# Design review: a minibinder against a Bacteroidota nucleotidyl transferase domain protein

A proline, set where a loop turned into a helix, was the landmark of this site on the polymerase nucleotidyl transferase domain-containing protein from Bacteroidota. Around it lay hydrophobic neighbours, acidic side chains and, farther along, a helix bearing a phenylalanine.

Target sequence: MDKSEALRISKGYLQRVRNSDLEFSEAWLFGSFAKGNQHDNSDIDLAIVLNSNTNHTFETEVKLMVIRKGEETIIEPHAFTKEEFDFRVPIVGQILKYGIKIEI

Starting design, a 91-residue minibinder: NFNMDRELDGLEARLKRLFEEVLKLKNERDRELLVRMYKEVMSAMSEANKAYAKWVESGTEEDKDRFFEKYDVLFNLAREFKRILVEKMQQ

Folding the sequences together gives this model.
């Protein structure tokens, strides 16, 4: 699986998330697929920036994982609030530098 | 309005809330596994907090790099803990 296929799978998943009434403002592919150094068993790392300035909850984390179907089960979703999605958080700095913003 | 201490405290609080779900699992082996994983996550949290405090005090690039290393360990352990917890909740 290459970057193009990872993006296709991610877009389908994100449409399902949107249809589930979970509101997000941005999504980013990051990790090995974004860098192009993925292996056969690599997860698709996906950052999902939630709407609103509230903290995300346990229910949100569970919903993002449970909603995966079929080929989407290799997606590892990571939820962020808008406040958390800041370059000073180490992982977010990596996402902003090397990640790919997904247009939906 | 970003504050790293607030973000680390928020992550810790969310992890503690997830641990409440571990205690509700019916399978004893699953509970034991996730309790062990939670202890590893909280140890990594402690290390990240200490590294951050040292970086705040020193301001050096070396201490910044050490914090980033500890945070990466914490992030990956927390991710694995959450993934396995959700998997066990669905069984």
């Amino acid at each position: 699986m290459d970057k193009s296929e990872a993006l296709r799978i991610s877009k389908g998943y994100l449409q399902r998330v949107r249809n589930s009434d979970l509101e997000f403002s941005e999504a980013w592919l990051f990790g090995s697929f974004a860098k192009g150094n993925q292996h056969d068993n690599s997860d698709i790392d996906l950052a999902i920036v939630l709407n609103s300035n509230t903290n995300h909850t346990f229910e949100t984390e569970v919903k993002l994982m449970v909603i995966r179907k079929g080929e989407e089960t290799i997606i590892e979703p990571h939820a962020f609030t808008k406040e958390e999605f800041d370059f000073r958080v180490p992982i977010v700095g990596q996402i902003l530098k090397y990640g790919i913003k997904i247009e939906i | 309005n970003f504050n790293m201490d607030r973000e680390l405290d928020g992550l810790e609080a969310r992890l503690k809330r997830l641990f409440e779900e571990v205690l509700k699992l019916k399978n004893e082996r699953d509970r034991e596994l996730l309790v062990r994983m939670y202890k590893e996550v909280m140890s990594a949290m402690s290390e990240a907090n200490k590294a951050y405090a040292k970086w705040v005090e020193s301001g050096t690039e070396e201490d910044k790099d050490r914090f980033f290393e500890k945070y990466d360990v914490l992030f990956n352990l927390a991710r694995e803990f959450k993934r396995i917890l959700v998997e066990k909740m669905q069984q």

Every structure and binding effect described here was predicted by computation, and none was measured.

The binder met the target through its N-terminal loop and its first and third helices, reaching from the target's Pro90 past His78 to Phe58. Each round compared a variant with the parent, meaning the best design up to that point.

## Helix 3 against the target's strands and Pro90

Round 1 changed phenylalanine 75 to proline, and the variant underperformed the parent in silico. The binder's Phe75 had rested against target residues His78 and Ile91, whereas the variant could not be placed reliably. Proline lacks both the aromatic ring and a backbone hydrogen-bond donor, so it probably cost packing and disturbed helix 3.

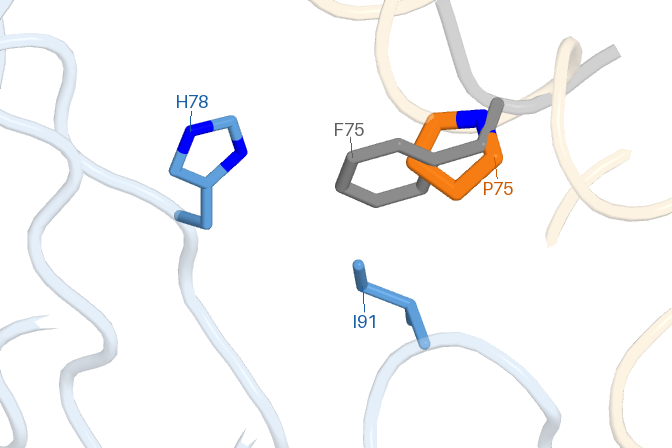
Phenylalanine 75 (gray) to proline (orange), laid onto the parent's pose, with target residues His78 and Ile91 (blue). Throughout, dashed lines are the polar contacts of just the one model drawn; the text goes by what most predictions agree on, which may be fewer bonds.

Arginine 79 to glutamine, in round 2, also underperformed. This helix 3 arginine had formed a salt bridge with the target's Asp45 and touched Glu76 and His78. With the shorter, neutral glutamine the pose became uncertain, suggesting that this parent relied on charge pairing with the acidic strands.

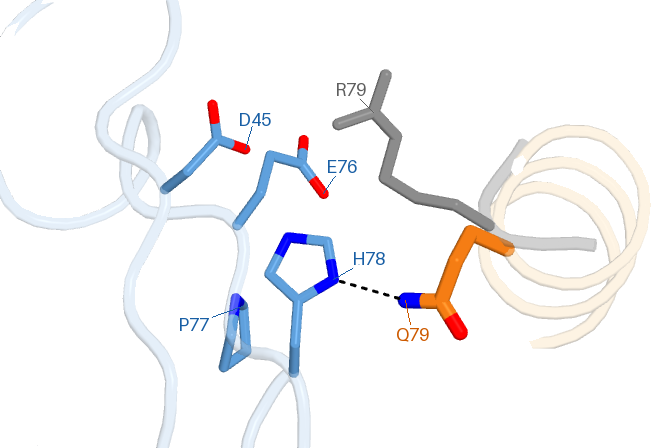
Arginine 79 to glutamine, beside target residues Asp45, Glu76 and His78.

In round 3, tyrosine 71 to threonine underperformed, leaving the starting design as parent. The tyrosine had covered the target's Val89, Pro90 and Ile91, and no dependable pose emerged without it. Threonine was probably too small for that hydrophobic patch, and its branched side chain is less suited to a helix.

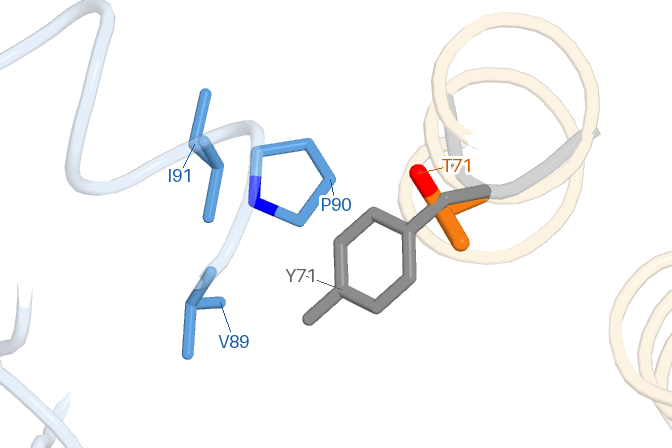
Tyrosine 71 to threonine, laid onto the parent's pose, with target residues Val89, Pro90 and Ile91.

## The target's stretch from Glu83 to Pro90

Round 4 took glutamate 7 to phenylalanine, which outperformed the parent by a wide margin in silico and was carried forward. The helix 1 glutamate had sat close to the like charges of the target's Glu83 and Glu84. Phenylalanine still touched Glu84 and also reached Val89, which the binder's Met4 ceased to contact. Relief of repulsion and new hydrophobic packing may both have contributed.

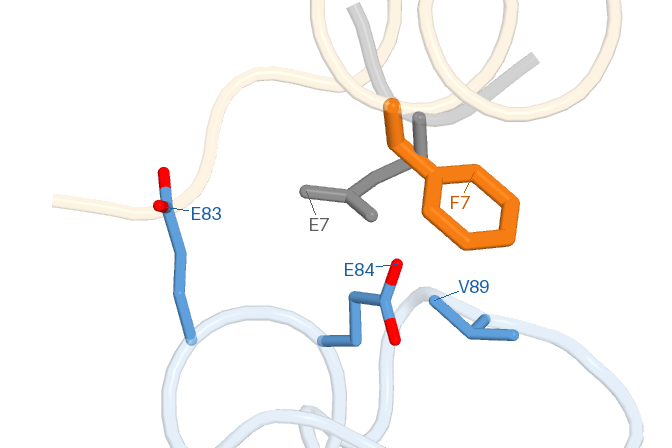
Glutamate 7 to phenylalanine, near target residues Glu83, Glu84 and Val89.

Phenylalanine 68 to isoleucine outperformed that new parent in round 5 and was kept too. Both side chains lay against the target's Pro90 from helix 3, so the contacts did not explain the gain.

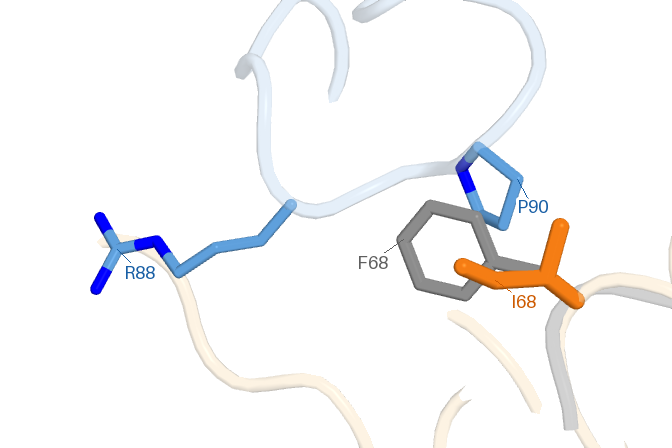
Phenylalanine 68 to isoleucine, with target residues Arg88 and Pro90.

Round 6, phenylalanine 2 to leucine, underperformed heavily. From the binder's N-terminal loop, Phe2 had nestled against Asp86, Arg88 and Val89 in a target loop. The leucine variant had no trustworthy placement, which suggested that hydrophobicity alone could not replace the flat ring.

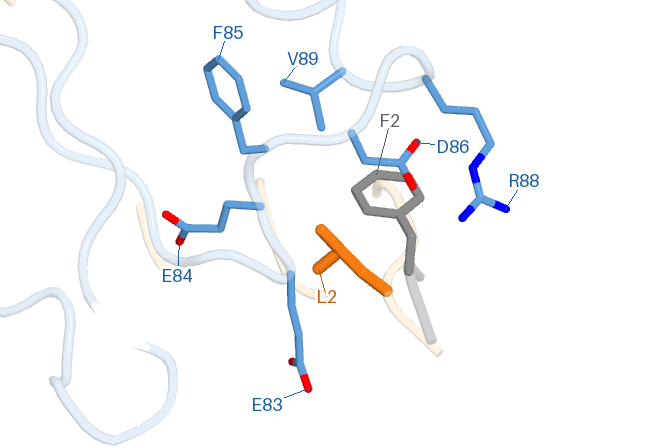
Phenylalanine 2 to leucine, by target residues including Asp86, Arg88 and Val89.

## Helix 3 at the acidic strands and the proline

Round 7 tried arginine 79 to glutamine again, and this time it performed about level with the parent, which was retained. Salt bridges to the target's Asp45 and Glu76 gave way to a hydrogen bond with His78, while packing on that histidine persisted. With positions 7 and 68 changed since round 2, the interface may have depended less on this charge.

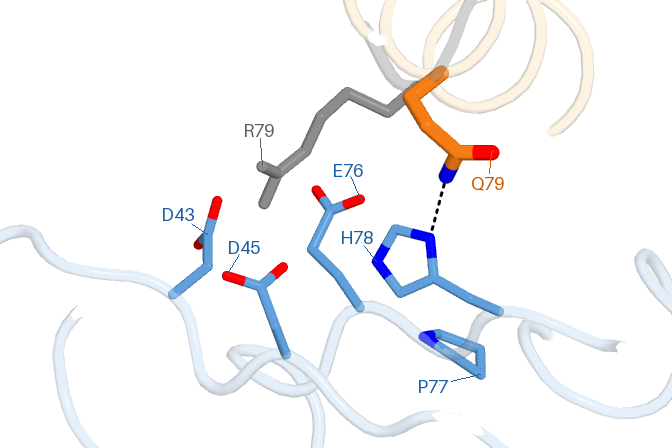
Arginine 79 to glutamine, among target residues Asp43, Asp45, Glu76 and His78.

With isoleucine 68 to aspartate, round 8 outperformed the parent in silico and replaced it. Aspartate touched the target's Pro90, just as isoleucine and phenylalanine had, and the binder's Arg14 gained a hydrogen bond to the target's His56. The local contacts again gave no explanation, although the order of the three residues suggested that position 68 had no need of hydrophobic bulk.

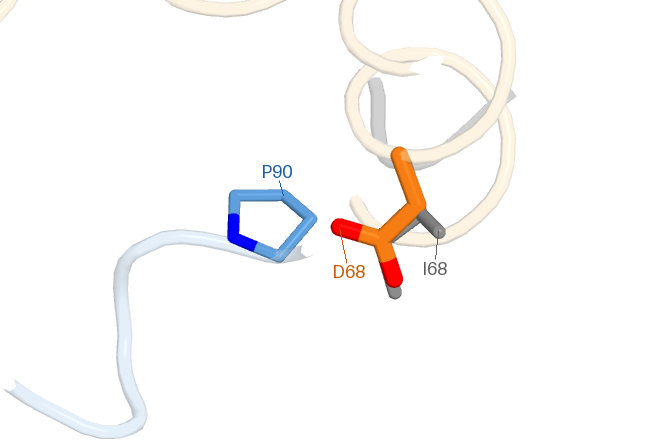
Isoleucine 68 to aspartate, next to the target's Pro90.

## Contacts around the target's Val89 and Ile91

In round 9, phenylalanine 2 to tyrosine underperformed by a large margin. Tyrosine kept the contacts with the target's Asp86, Arg88 and Val89, and the binder's Met4 regained Val89, so lost contacts were not the explanation. The added hydroxyl may have been poorly accommodated against this loop.

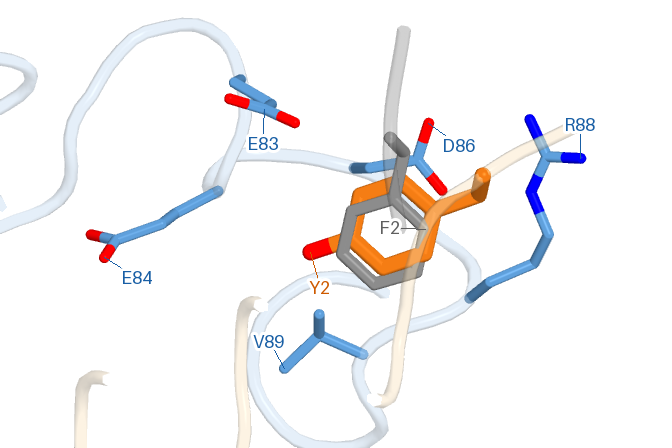
Phenylalanine 2 to tyrosine, against target residues Asp86, Arg88 and Val89.

Phenylalanine 75 to arginine greatly underperformed in round 10. In this parent the ring touched the target's Phe30, His78 and Ile91, of which arginine retained only Ile91. Among other shifts, the binder's Arg79 lost its salt bridge to the target's Asp45. A flexible, charged side chain seemed a poor match for this largely aromatic and hydrophobic surface.

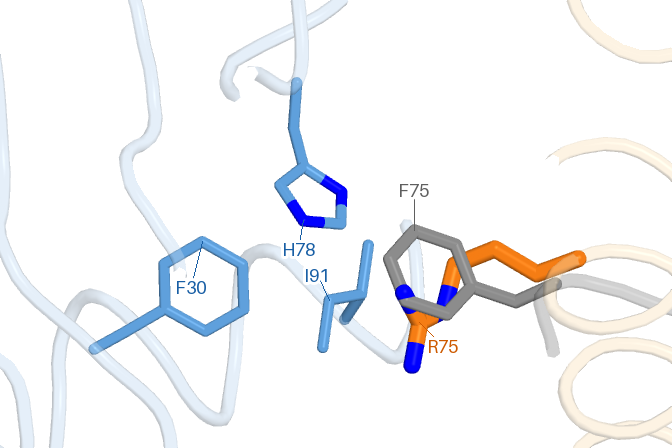
Phenylalanine 75 to arginine, with target residues Phe30, His78 and Ile91.

## Helix 1 and the binder's N-terminal loop

Round 11 changed arginine 14 to tryptophan and underperformed in silico. Arginine had hydrogen-bonded to the target's His56, lain against His56 and Thr57, and formed a salt bridge with Glu84. Tryptophan touched Glu61 instead, perhaps because its rigid rings could not follow the same path. New contacts elsewhere, including a salt bridge from the binder's Arg17 to the target's Glu59, did not make up the difference.

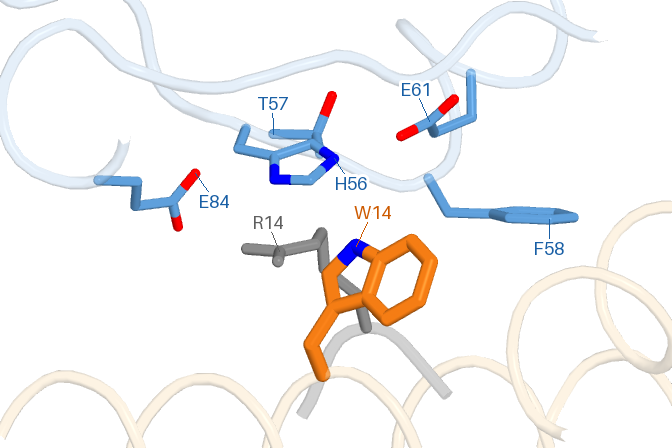
Arginine 14 to tryptophan, near target residues His56, Thr57, Glu61 and Glu84.

Methionine 4 to tyrosine, the substitution in round 12, underperformed severely. Tyrosine preserved methionine's contact with the target's Arg88 and added a hydrogen bond to its backbone. Farther along helix 1, however, Arg14 lost its hydrogen bond to the target's His56 and its contact with Thr57, while the target's Phe58 exchanged the binder's Arg17 for helix 3 partners. The bulkier residue may have shifted how the binder sat.

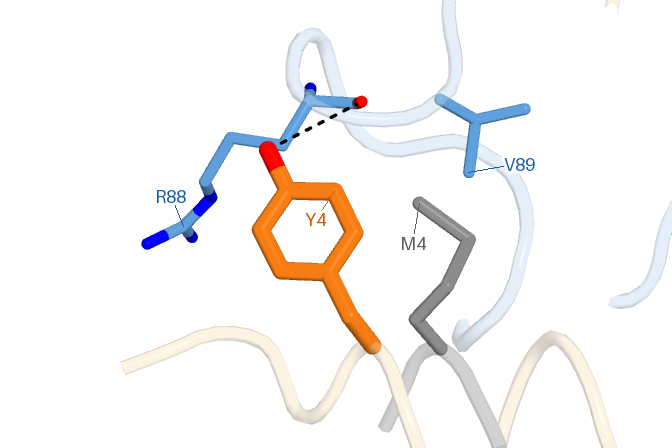
Methionine 4 to tyrosine, beside target residues Arg88 and Val89.

Round 13 turned phenylalanine 2 to isoleucine, and the variant underperformed the parent by far. Isoleucine reached the target's Asp86 and Arg88 but missed Val89, and the binder's Arg14 came away from the target's His56 and Thr57. As with leucine, an aliphatic side chain appeared unable to stand in for the ring.

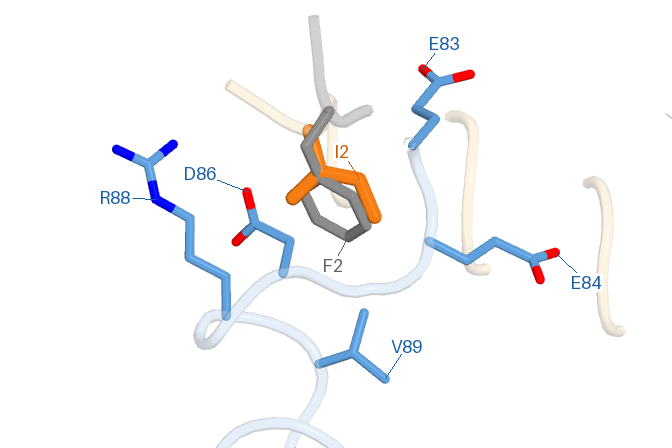
Phenylalanine 2 to isoleucine, with target residues Asp86, Arg88 and Val89.

Glutamate 21 to leucine roughly matched the parent in round 14 and was not adopted. Glutamate had leaned on the target's Phe58, whereas leucine only grazed Val62. The binder's Arg14 picked up a contact with Phe58, which may have offset the loss.

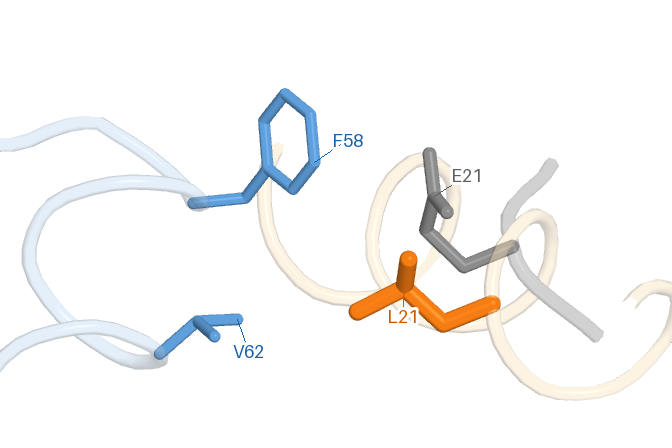
Glutamate 21 to leucine, near target residues Phe58 and Val62.

In round 15, phenylalanine 2 to histidine underperformed sharply in silico. Where phenylalanine had fitted against the target's Asp86, Arg88 and Val89, histidine left the binder without a reliable pose. Its ring was probably too small or too polar, so aromatic character alone seemed insufficient.

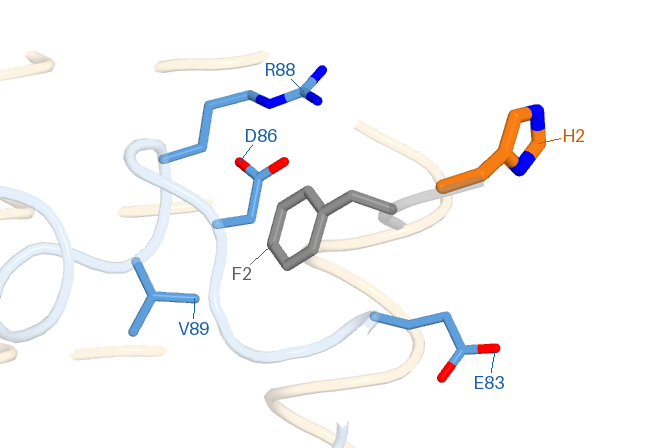
Phenylalanine 2 to histidine, laid onto the parent's pose, with target residues Asp86, Arg88 and Val89.

Arginine 14 to valine underperformed in round 16. The arginine's interactions with the target's His56, Thr57 and Glu84 disappeared, and valine found no consistent partner. It was presumably too short to span the gap from helix 1.

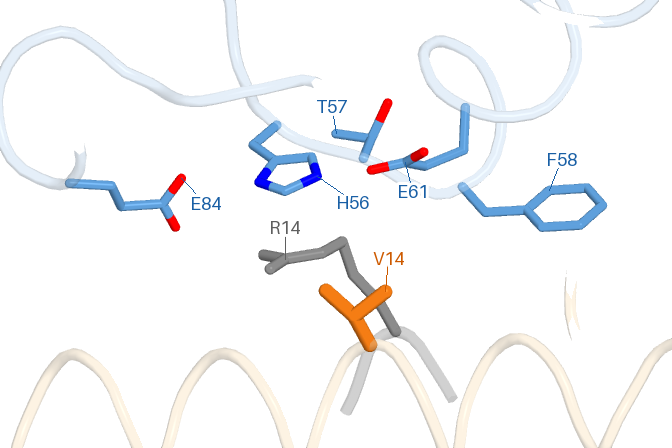
Arginine 14 to valine, with target residues His56, Thr57 and Glu84.

Round 17, arginine 14 to isoleucine, came out about even with the parent, so arginine stayed. Isoleucine made neither the hydrogen bond nor the salt bridge but still lay against the target's His56 and Thr57. Elsewhere, the binder's Glu80 approached the like-charged target Asp43, and its Lys82 met the target's Met65. Since tryptophan and valine had both lost the His56 and Thr57 packing, that contact appeared to matter more than the charge.

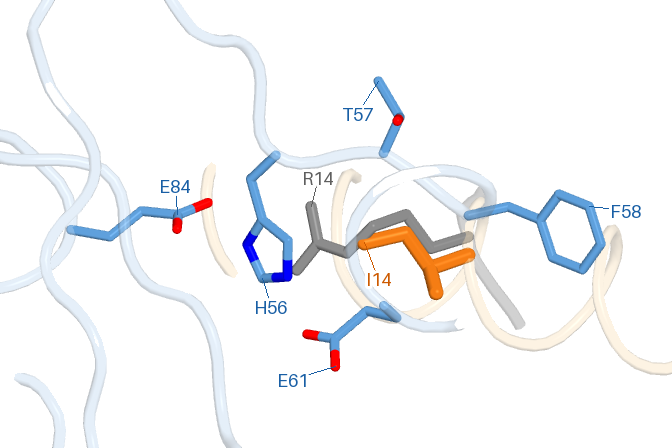
Arginine 14 to isoleucine, with target residues His56, Thr57 and Glu84.

## Packing at the target's Pro90 and Phe58

Changing phenylalanine 67 to methionine in round 18 gave a variant that underperformed by a wide margin. The helix 3 ring had rested on the target's Pro90, and with methionine the binder's placement was uncertain. Aromatic rings stack well on proline, an interaction that a flexible chain probably could not reproduce.

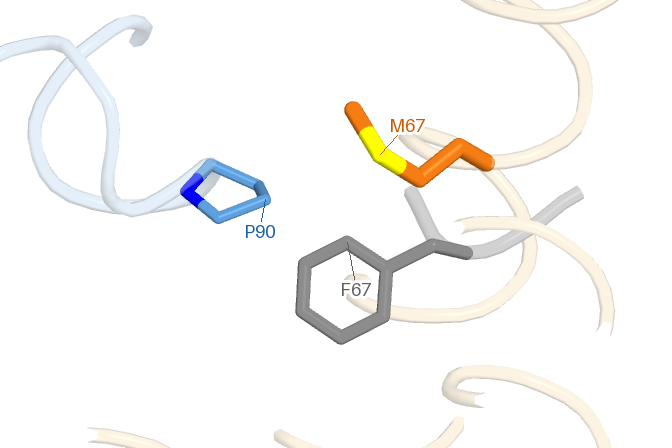
Phenylalanine 67 to methionine, beside the target's Pro90.

In round 19, leucine 18 to alanine outperformed the parent in silico and was kept. Like leucine, alanine touched the target's Phe58. The binder's Leu85 now reached that ring too, and its Arg17 formed a salt bridge with the target's Glu59, although binder residues Phe75 and Arg83 lost their links to the target's Phe30 and Glu76, respectively. The small, helix-favoring residue may have let both helices settle around Phe58.

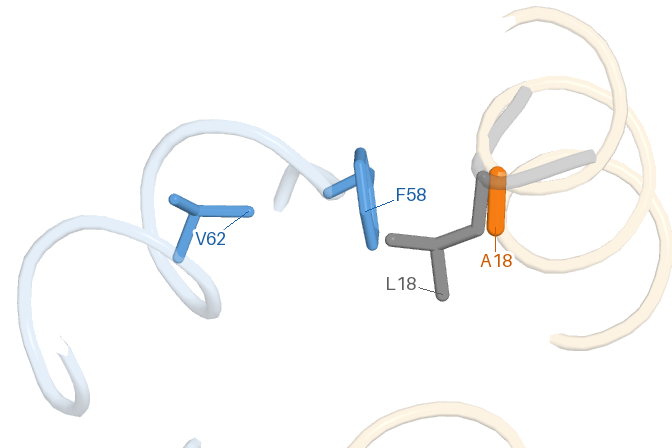
Leucine 18 to alanine, near target residues Phe58 and Val62.

## The whole interface

The round 19 variant was the best overall and far outperformed the starting design in silico, with a confidently predicted interface. It carried glutamate 7 to phenylalanine, leucine 18 to alanine and, by way of isoleucine, phenylalanine 68 to aspartate.

Final sequence: NFNMDRFLDGLEARLKRAFEEVLKLKNERDRELLVRMYKEVMSAMSEANKAYAKWVESGTEEDKDRFDEKYDVLFNLAREFKRILVEKMQQ

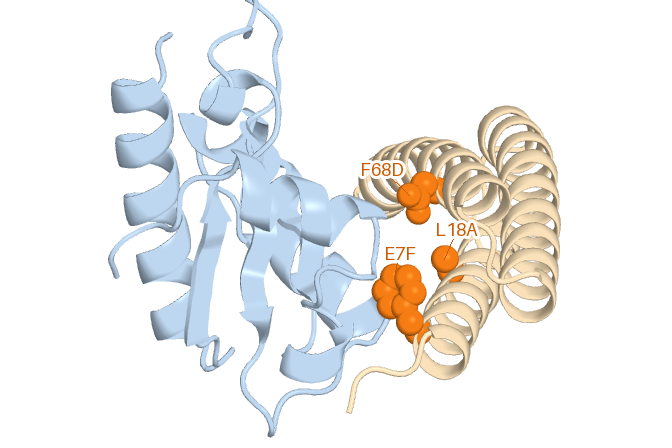
The final complex, with the target pale blue, the binder pale orange and side chains that differ from the start as orange spheres.

Above all, the predictions favored aromatic side chains around the target's stretch from Asp86 to Ile91. The binder supplied Phe2 against the loop, Phe7 at Glu84 and Val89, Phe67 and Tyr71 on Pro90, and Phe75 at His78 and Ile91. Position 2 was especially selective, since leucine, isoleucine, histidine and even tyrosine all fell far short. Position 68 was the exception, where aspartate did best of the residues tried.

Toward the target's Phe58, the predictions favored a small residue at binder position 18 and a side chain at 14 able to lie along the target's His56 and Thr57, as arginine and isoleucine did. Position 21 accepted either glutamate or leucine. The binder's Arg79 complemented the target's Asp45 and Glu76, though glutamine served about as well in a later parent.

The computed results argued against a negative charge at binder position 7, proline or arginine at 75, tyrosine at 4, tryptophan or valine at 14, and giving up the rings at 67 and 71.